The target was the mRNA interferase toxin of a type II toxin-antitoxin system, a RelE/StbE-family protein from Planctomycetia.

Target sequence: MAKLPNSFRSRNRTTKDFRDLFARLPRRIQELTRSACVLFDADPDHPSLRHHKLDDLKKASHLPDSFSVSITMQYRAIYFVDNNGINVWYWIGTHADCDTFTGKK

Starting binder, a nanobody numbered sequentially along the chain shown: EVQLVESGGGLVQPGGSLRLSCAASGYDFSLYAMGWYRQAPGKGREFVAAIFSSGITKYADSVKGRFTISRDNSKNTVYLQMNSLRAEDTAVYYCAASTGSRPLAGYWGQGTQVTVSS

Here is the predicted structure of the unmutated complex.
């Protein structure tokens, strides 16, 4: 995630947790994640992102005010909105792990 | 071996305060997120608060303005200052931690009981 546009960095931050998870992804997925961030910055409602708010289910481990963005059909990233309106990206992984983390399965 | 040990729970009257502590060992948590979850009898575990290495915090709506999470990285310890306690805050409180391979809530402590009753 090192070389993202300045406009993206003005409203978005990544956590160490996110960066460590990102570093473990296949190189192709890392590149696609950068492309998804550029698209998100330009048009967060683009259909390919499948951008949506996560439900606050009892068994969910994700944070309140969290949102999901698709990198591919098999990979997703999650952010929450802090008190200043900054998007804090704190998780990235497979769709299956996302369902576990968010309590959908 | 990662270990999380909670302390500071107890019995308190409504409107009272408690300060929970969670000492972490077996890894340097100064680089990673830590947080608190709670579980009331007969209910699922719910998120309470998290603090990231940058100092960014996030709170559940039910505790905003009453609870404050903080950390002391020199002691690998996270704290939860709980003010204006209510009966619905009664629960076992669990410290949670992330590592580079696990997101927040990847490791849990054994929990500390907080009971708020008149």

Every structure here was computed, not measured, and every verdict on binding is likewise a prediction that rests on how a modelled interface scored.

The first trial made a single edit in CDR2, S54E. In the starting design, S54 had no lasting contact with the target. As far as binding the target goes, S54E was predicted to be strongly beneficial. The new E54 lay against target T15, hydrogen-bonded to the backbone of target K16 and formed a salt bridge with target R19. A likely reason is that an acidic side chain suits a basic patch better than a small neutral one. E54 was carried forward into the working design.

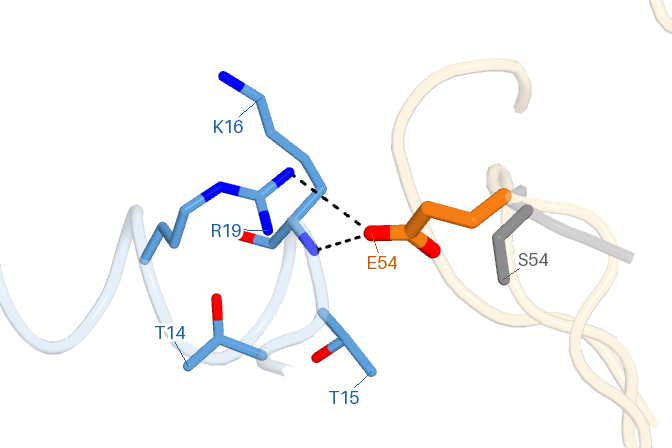
Close-up of S54E, with the old side chain in gray, the new one in orange and target residues T14, T15, K16 and R19 in blue. Here and below, any dashes link polar atoms that lie close in one sampled model; the text counts only contacts that most of the models share.

The next trial combined F52L in CDR2 with G100V and L104T in CDR3. F52 sat among target T15, D17, L63, F80 and Y90, G100 made only slight contact with target L21, and L104 lay against target L63. Consider the three together, which were predicted to worsen binding by a wide margin. The whole pose moved. L52 kept only faint contact with T15, L63 and F80, V100 reached Y90, T104 just grazed S61, and binder Y32 lost D17 and D20. Leucine lacks the aromatic ring of phenylalanine, which may have mattered, but the edits were not separated. The working design stood.

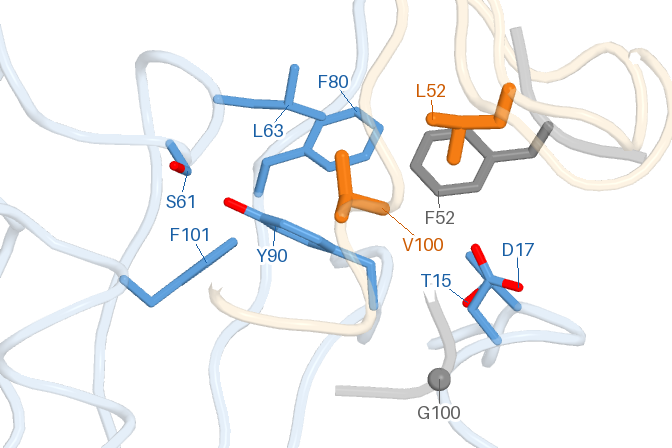
Close-up of F52L and G100V, with target residues T15, D17, S61, L63, F80, Y90 and F101.

A single CDR3 edit followed, S101G. The backbone of S101 hydrogen-bonded to target W91. Carrying S101G, the binder was predicted to bind about like the working design. G101 kept the same backbone bond, which probably explains the result: the edit removed a side chain that was not making the contact. It was not carried forward.

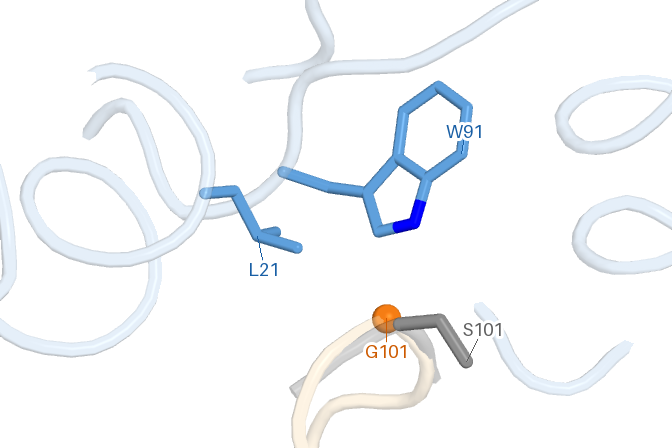
Close-up of S101G, with target residues L21 and W91.

Another trial joined Y32R in CDR1, S53T in CDR2 and S101A in CDR3. Y32 lay against target D17 and D20 and hydrogen-bonded to D20, S53 touched target K16 only lightly, and S101 held W91 through its backbone. Re: these three edits on this binder, the prediction was binding about as tight as before. R32 formed salt bridges with D17 and D20, though it also came near the like-charged R24 of the target. T53 changed little, A101 lost the backbone bond, and L104 came away from L63. The new charge pairing may have offset those losses. The working design did not change.

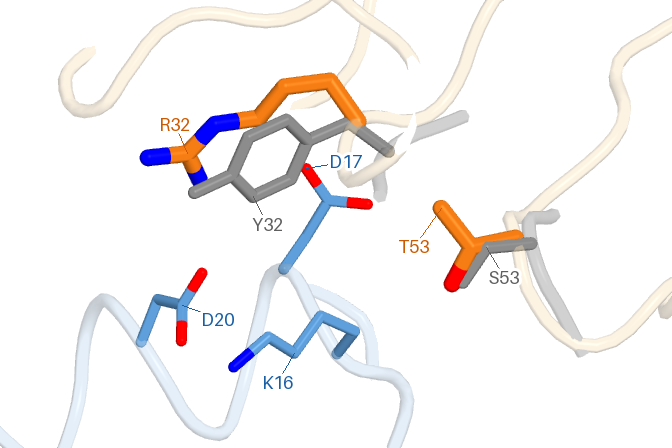
Close-up of Y32R and S53T, with target residues K16, D17 and D20.

Y32F was then tried with two CDR3 edits, S98D and G100W. Y32 still contacted D17 and D20, S98 hydrogen-bonded to D17, and G100 made slight contact with L21. For the combined variant, we would expect binding to be weaker than the working design's. F32 had no steady contact, D98 faced the like-charged D17, and W100 reached L63 and Y90. The pose shifted, costing the A33 backbone bond to D17, the E54 salt bridge with R19 and the contact of K58 against D65. Placing an acid beside target D17 probably hurt, although the other edits may share the blame. None was kept.

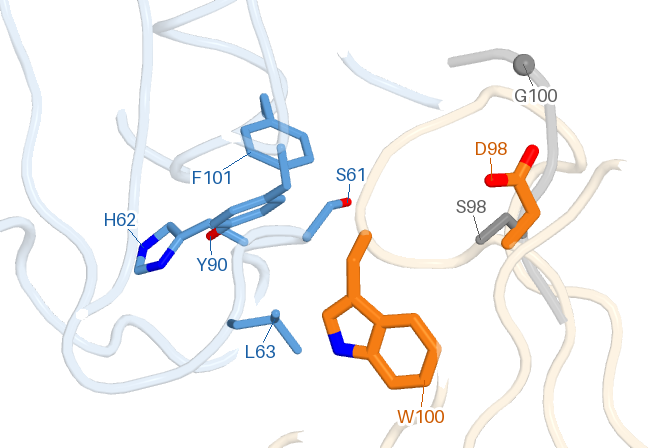
Close-up of G100W and S98D, the old binder laid onto the new pose, with target residues S61, H62, L63, Y90 and F101.

The following trial changed one residue in each loop: L31R, F52H and A105S. L31 made light contact with target K16 and D17, F52 sat among T15, D17, L63, F80 and Y90, and A105 only brushed S61. Within the binder, these changes together were predicted to decrease affinity for the target greatly. R31 paired with D20 but lay against the like-charged K16. H52 kept T15 and Y90 alone, while S105 gained a hydrogen bond to S61. The backbone of G100 bonded to W91 and R102 reached F101, but Y32 lost both D17 and D20. Histidine is more polar than phenylalanine and may suit the hydrophobic neighbors of position 52 less well. The working design stood.

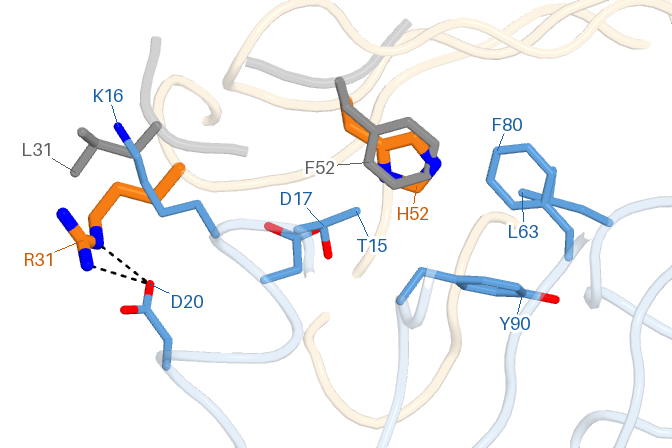
Close-up of F52H and L31R, with target residues T15, K16, D17, D20, L63, F80 and Y90.

F52W tested position 52 alone, replacing the phenylalanine that touched T15, D17, L63, F80 and Y90. As far as binding the target goes, F52W was predicted to be detrimental. W52 stayed against T15, L63 and F80 but lost D17 and Y90. Elsewhere, the A33 backbone bond to D17 disappeared, and K58 lost both its contact with D65 and its hydrogen bond to the backbone of V81. Tryptophan is larger, and its bulk may have disturbed the neighboring contacts. F52 remained.

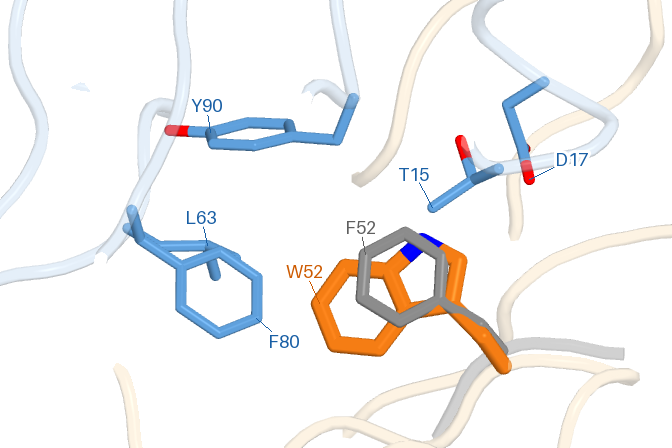
Close-up of F52W, with target residues T15, D17, L63, F80 and Y90.

Three loops changed again with A33K, E54Y and G100A. The backbone of A33 bonded to D17, E54 held T15, the K16 backbone and R19, and G100 touched L21 slightly. Consider this combination, which was predicted to worsen binding by a large margin. The model did not place the variant reliably, so there were no new contacts to interpret. Tyrosine cannot supply the negative charge that E54 offered R19, but the trial does not show which edit did the damage. All three were dropped.

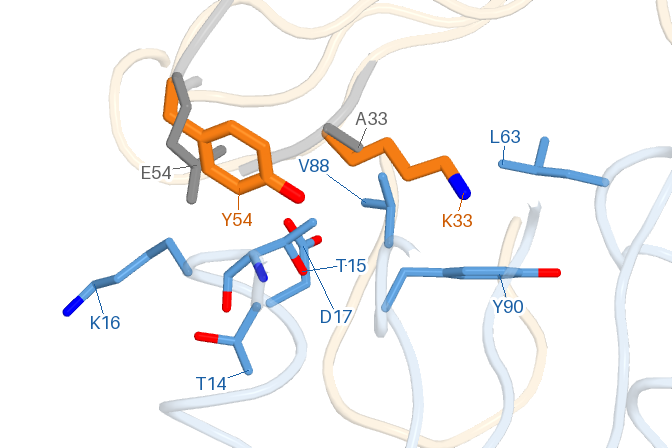
Close-up of E54Y and A33K, the variant laid onto the earlier design's pose, with target residues T14, T15, K16, D17, L63, V88 and Y90.

Y32N was tried by itself, in place of the tyrosine that contacted D17 and D20 and hydrogen-bonded to D20. Carrying Y32N, the binder was predicted to bind about like the working design. N32 had only slight contact with D17. In CDR3, the W91 backbone bond passed from S101 to G100, S101 moved against D97, and L104 lost L63. The tyrosine's contacts apparently contributed little to the prediction, or the CDR3 changes made up for them. The working design kept Y32.

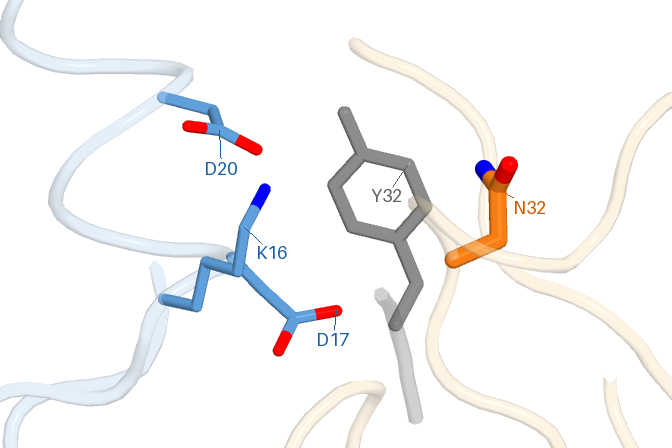
Close-up of Y32N, with target residues K16, D17 and D20.

Next came F52N and S53Q in CDR2 with R102S in CDR3. F52 had its usual five target neighbors, S53 touched K16 slightly, and R102 hydrogen-bonded to S61. Re: this trio on this binder, the prediction was much looser binding. No dependable placement emerged, and so no contacts explain the drop. A small polar asparagine is a poor chemical match for the hydrophobic residues around position 52, which may be part of the reason. Nothing was carried forward.

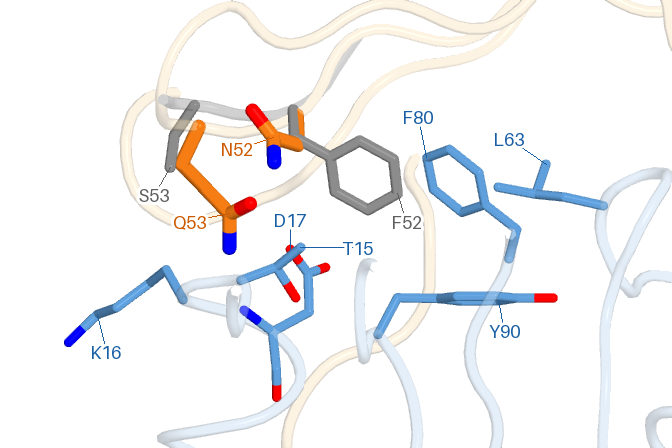
Close-up of F52N and S53Q, the variant laid onto the earlier design's pose, with target residues T15, K16, D17, L63, F80 and Y90.

Y32W, E54N and A105K were then combined. Y32 contacted D17 and D20, E54 held T15, the K16 backbone and R19, and A105 made faint contact with S61. For this variant, we would expect binding to be far weaker than the working design's. W32 only grazed D17, and N54 had just one hydrogen bond, to the backbone of T14. K105 bonded to the backbone of A60 and lay against S61, while K58 lost its contact with D65 and L104 lost L63. Asparagine is shorter than glutamate and uncharged, which may explain the contacts lost at position 54. The edits were set aside.

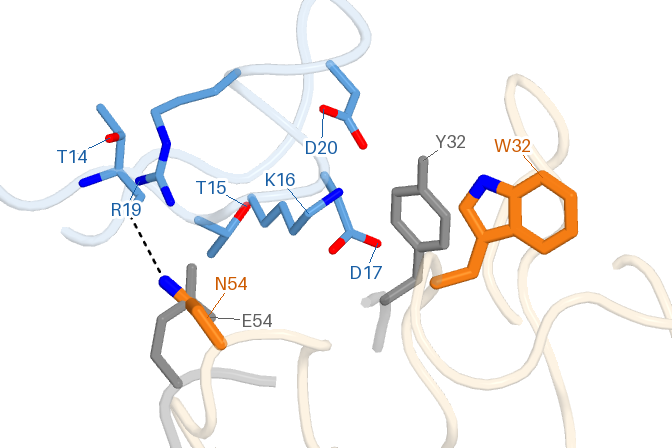
Close-up of E54N and Y32W, with target residues T14, T15, K16, D17, R19 and D20.

Another trial brought together K58E, S98Y and A105S. K58 was well engaged: it lay against L63, P64, D65 and F80, formed a salt bridge with D65 and hydrogen-bonded to the backbone of V81. S98 bonded to D17, and A105 touched S61 slightly. Within the binder, these changes were predicted to decrease affinity for the target greatly. The variant had no trustworthy pose, so its contacts cannot be read. Swapping a base for an acid opposite D65 would replace attraction with repulsion, a plausible but unisolated cause. K58 stayed.

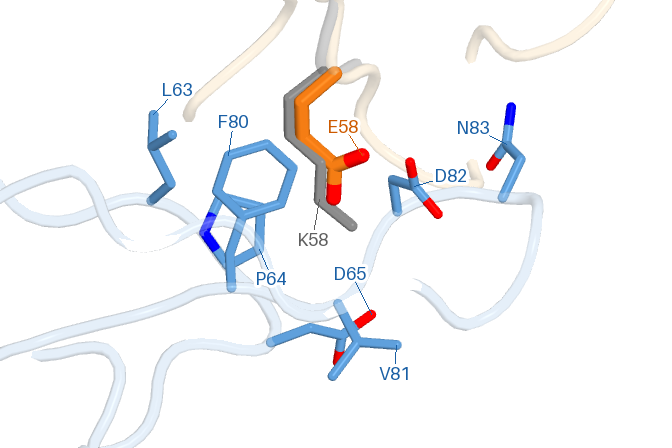
Close-up of K58E, with target residues L63, P64, D65, F80, V81, D82 and N83.

F52R was tested with S101I and R102Y. F52 kept its contacts with T15, D17, L63, F80 and Y90, S101 held W91 through its backbone, and R102 hydrogen-bonded to S61. As far as binding the target goes, this set was predicted to be severely detrimental. The model again gave no reliable arrangement. A charged arginine in place of an aromatic ring among L63, F80 and Y90 is a likely contributor, though the trial cannot assign the loss. The working design stood.

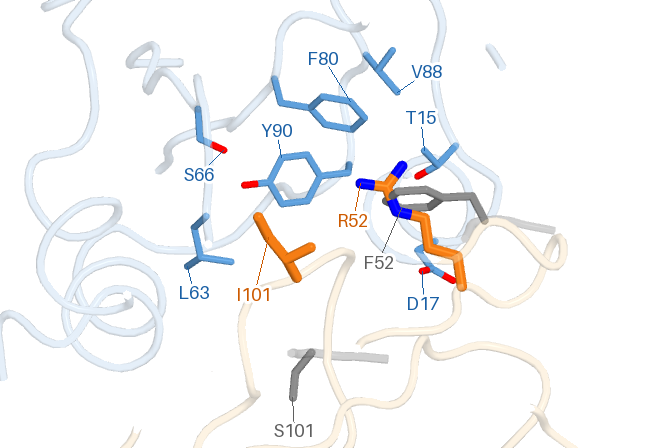
Close-up of F52R and S101I, with target residues T15, D17, L63, S66, F80, V88 and Y90.

Y32R returned in a new combination with A33L and S101I. Y32 contacted D17 and D20, while A33 and S101 made backbone hydrogen bonds to D17 and W91. Consider the three together, which were predicted to improve binding. R32 formed a salt bridge with D20, again near R24. L33 and I101 kept their backbone bonds, and their larger side chains reached L63 and D97. G100 added a backbone bond to W91, and P103 reached H62. There were costs: E54 left R19 and came near the like-charged D17, S98 lost D17, and K58 lost the V81 backbone. Added hydrophobic contact between L33 and L63 may have helped, but credit belongs to the set. All three edits joined E54 in the working design.

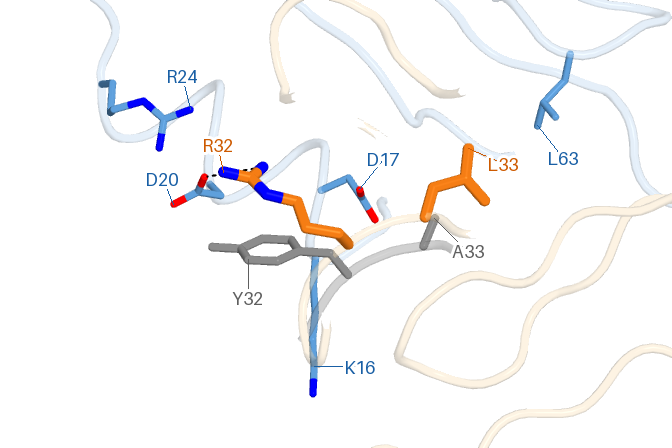
Close-up of Y32R and A33L, with target residues K16, D17, D20, R24 and L63.

R32L, S53N and E54Q followed. R32 paired with D20 near R24, S53 touched K16 slightly, and E54 lay against T15, bonded to the K16 backbone and sat near D17. Carrying these edits, the binder was predicted to bind much worse than the working design. No pose could be relied on, so the contacts offer no explanation. Leucine cannot form the salt bridge that arginine made with D20, but the other edits may have mattered as much. R32, S53 and E54 were retained.

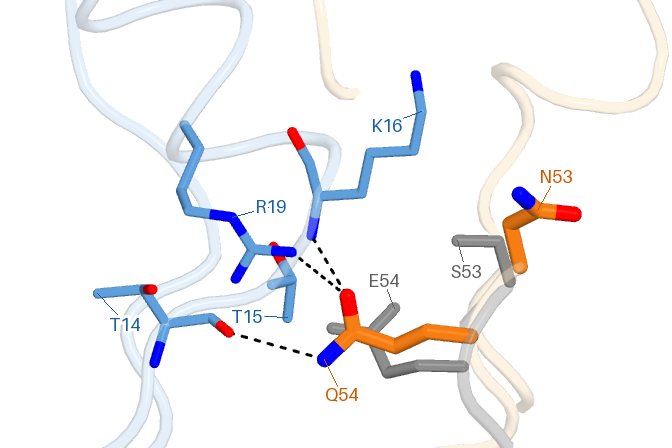
Close-up of E54Q and S53N, with target residues T14, T15, K16 and R19.

The next set was L33N, E54Y and I56K. L33 combined a backbone bond to D17 with contact against L63, E54 held T15 and the K16 backbone, and I56 lightly touched R13, T15, F80 and V88. Re: this set on this binder, the prediction was far looser binding. Once more the variant could not be placed with confidence. Lysine at position 56 would bring a positive charge near target R13 and hydrophobic F80 and V88, a possible source of trouble among three untested suspects. The working design was unchanged.

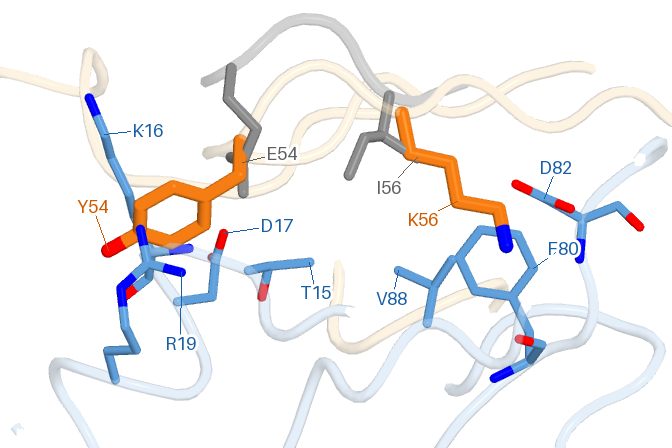
Close-up of E54Y and I56K, the variant laid onto the earlier design's pose, with target residues T15, K16, D17, R19, F80, D82 and V88.

Three CDR3 edits were then made together: T99G, R102F and A105G. T99 had no steady contact, R102 lightly touched K59, S61, T100 and F101, and A105 lay against S61. For this variant, we would expect binding to be stronger than the working design's. F102 settled against S61 and F101, while G99 remained without contact and G105 only skimmed S61. I101 reached T100, P103 exchanged H62 for S61, and L104 gained a backbone bond to S61. E54 was no longer crowded by D17, though G100 lost its bond to W91. An aromatic side chain beside F101 is a plausible benefit, but the edits were not tested apart. All three were carried forward.

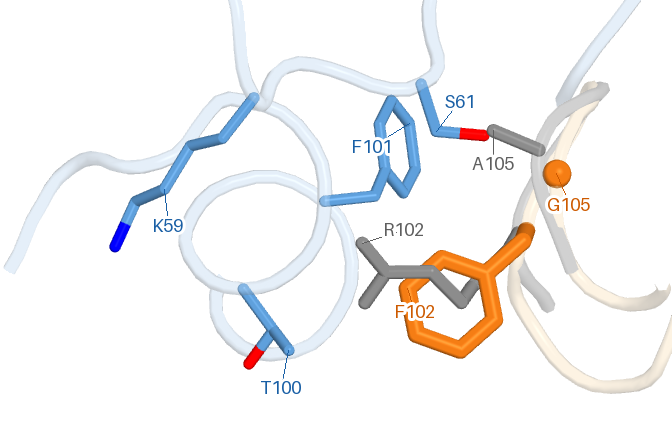
Close-up of R102F and A105G, with target residues K59, S61, T100 and F101.

L33A, I101A and F102R changed three residues of the working design. L33 bonded through its backbone to D17 and touched L63, I101 bonded likewise to W91 and lay against D97 and T100, and F102 contacted S61 and F101. Within the binder, these changes were predicted to decrease affinity for the target. A33 and A101 kept their backbone bonds but lost L63 and T100, and R102 kept only F101. P103 and L104 lost contacts with S61. Gains included a Y37 hydrogen bond to the S61 backbone, the E54 salt bridge with R19 and K58 contact with L63. The smaller alanines probably gave up useful hydrophobic contact. The working design kept L33, I101 and F102.

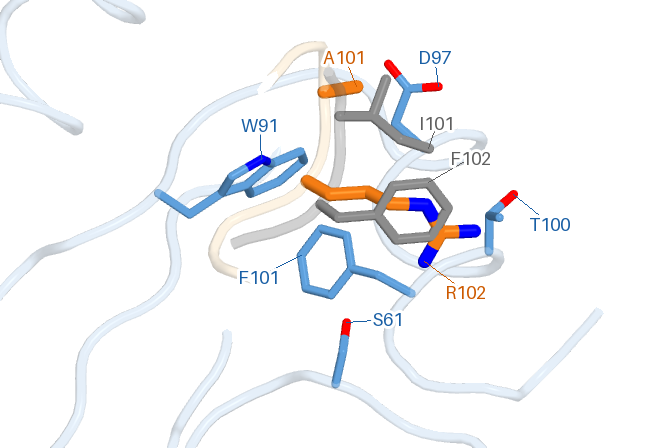
Close-up of I101A and F102R, with target residues S61, W91, D97, T100 and F101.

The last trial combined E54P, K58D and L104K. E54 held T15 and the K16 backbone, K58 lay against P64, D65 and F80 with a salt bridge to D65, and L104 made backbone hydrogen bonds to S61. As far as binding the target goes, this set was predicted to be detrimental. P54 had no steady contact, D58 faced the like-charged D65, and K104 scarcely met S61. The pose shifted: L31 gained a backbone bond to K16 and R32 engaged K16 and D20, but L33 lost D17 and L63, and F52 lost L63. Repulsion between D58 and D65 is a likely factor, though not an isolated one. None of the edits was kept.

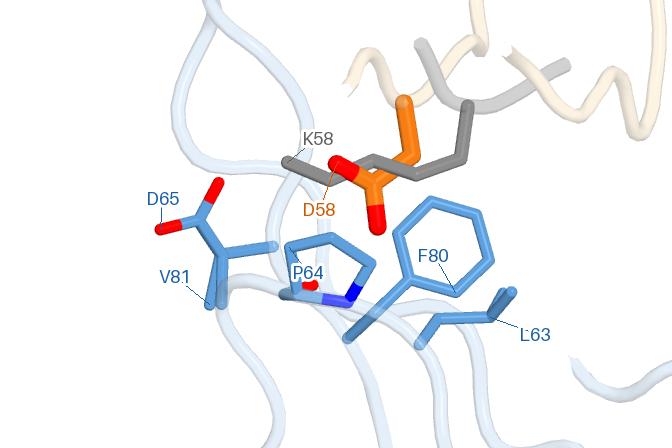
Close-up of K58D, with target residues L63, P64, D65, F80 and V81.

The best design overall was therefore the working design from the T99G, R102F and A105G trial. It carried those edits with S54E, Y32R, A33L and S101I, and was predicted to bind far better than the start.

Final binder: EVQLVESGGGLVQPGGSLRLSCAASGYDFSLRLMGWYRQAPGKGREFVAAIFSEGITKYADSVKGRFTISRDNSKNTVYLQMNSLRAEDTAVYYCAASGGIFPLGGYWGQGTQVTVSS

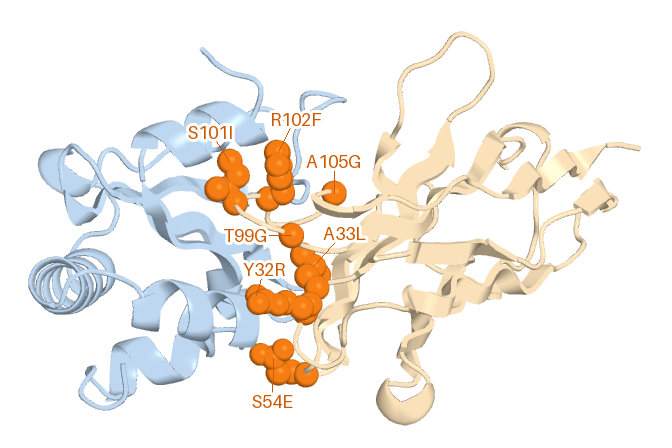
The whole final complex, with the target in pale blue, the binder in pale orange and the side chains that differ from the start as orange spheres.

Taken together, the predictions favored a binder that met this target with hydrophobic side chains at its center and well-placed charges around them. Position 52 wanted phenylalanine, beside target T15, L63, F80 and Y90. Tryptophan alone was predicted to be worse, and leucine, histidine, asparagine and arginine all appeared in losing sets. Position 54 favored glutamate, the clearest single gain; its contacts with T15 and the K16 backbone lasted, while its salt bridge with R19 came and went. Position 58 favored lysine opposite D65, and both sets that put an acid there lost.

Other lessons are less certain because the edits came together. Leucine at 33, isoleucine at 101 and phenylalanine at 102 arrived in winning sets, and reversing or shrinking all three was predicted to hurt. The backbone bonds at 33 and 101 survived several side-chain changes. L104 was best left alone, as threonine and lysine there appeared only in losing sets. Position 32 was tolerant: asparagine alone was neutral, and arginine appeared in both a neutral and a winning set. The predictions advised against adding acids near D17 or D65, and against placing polar or charged side chains at position 52.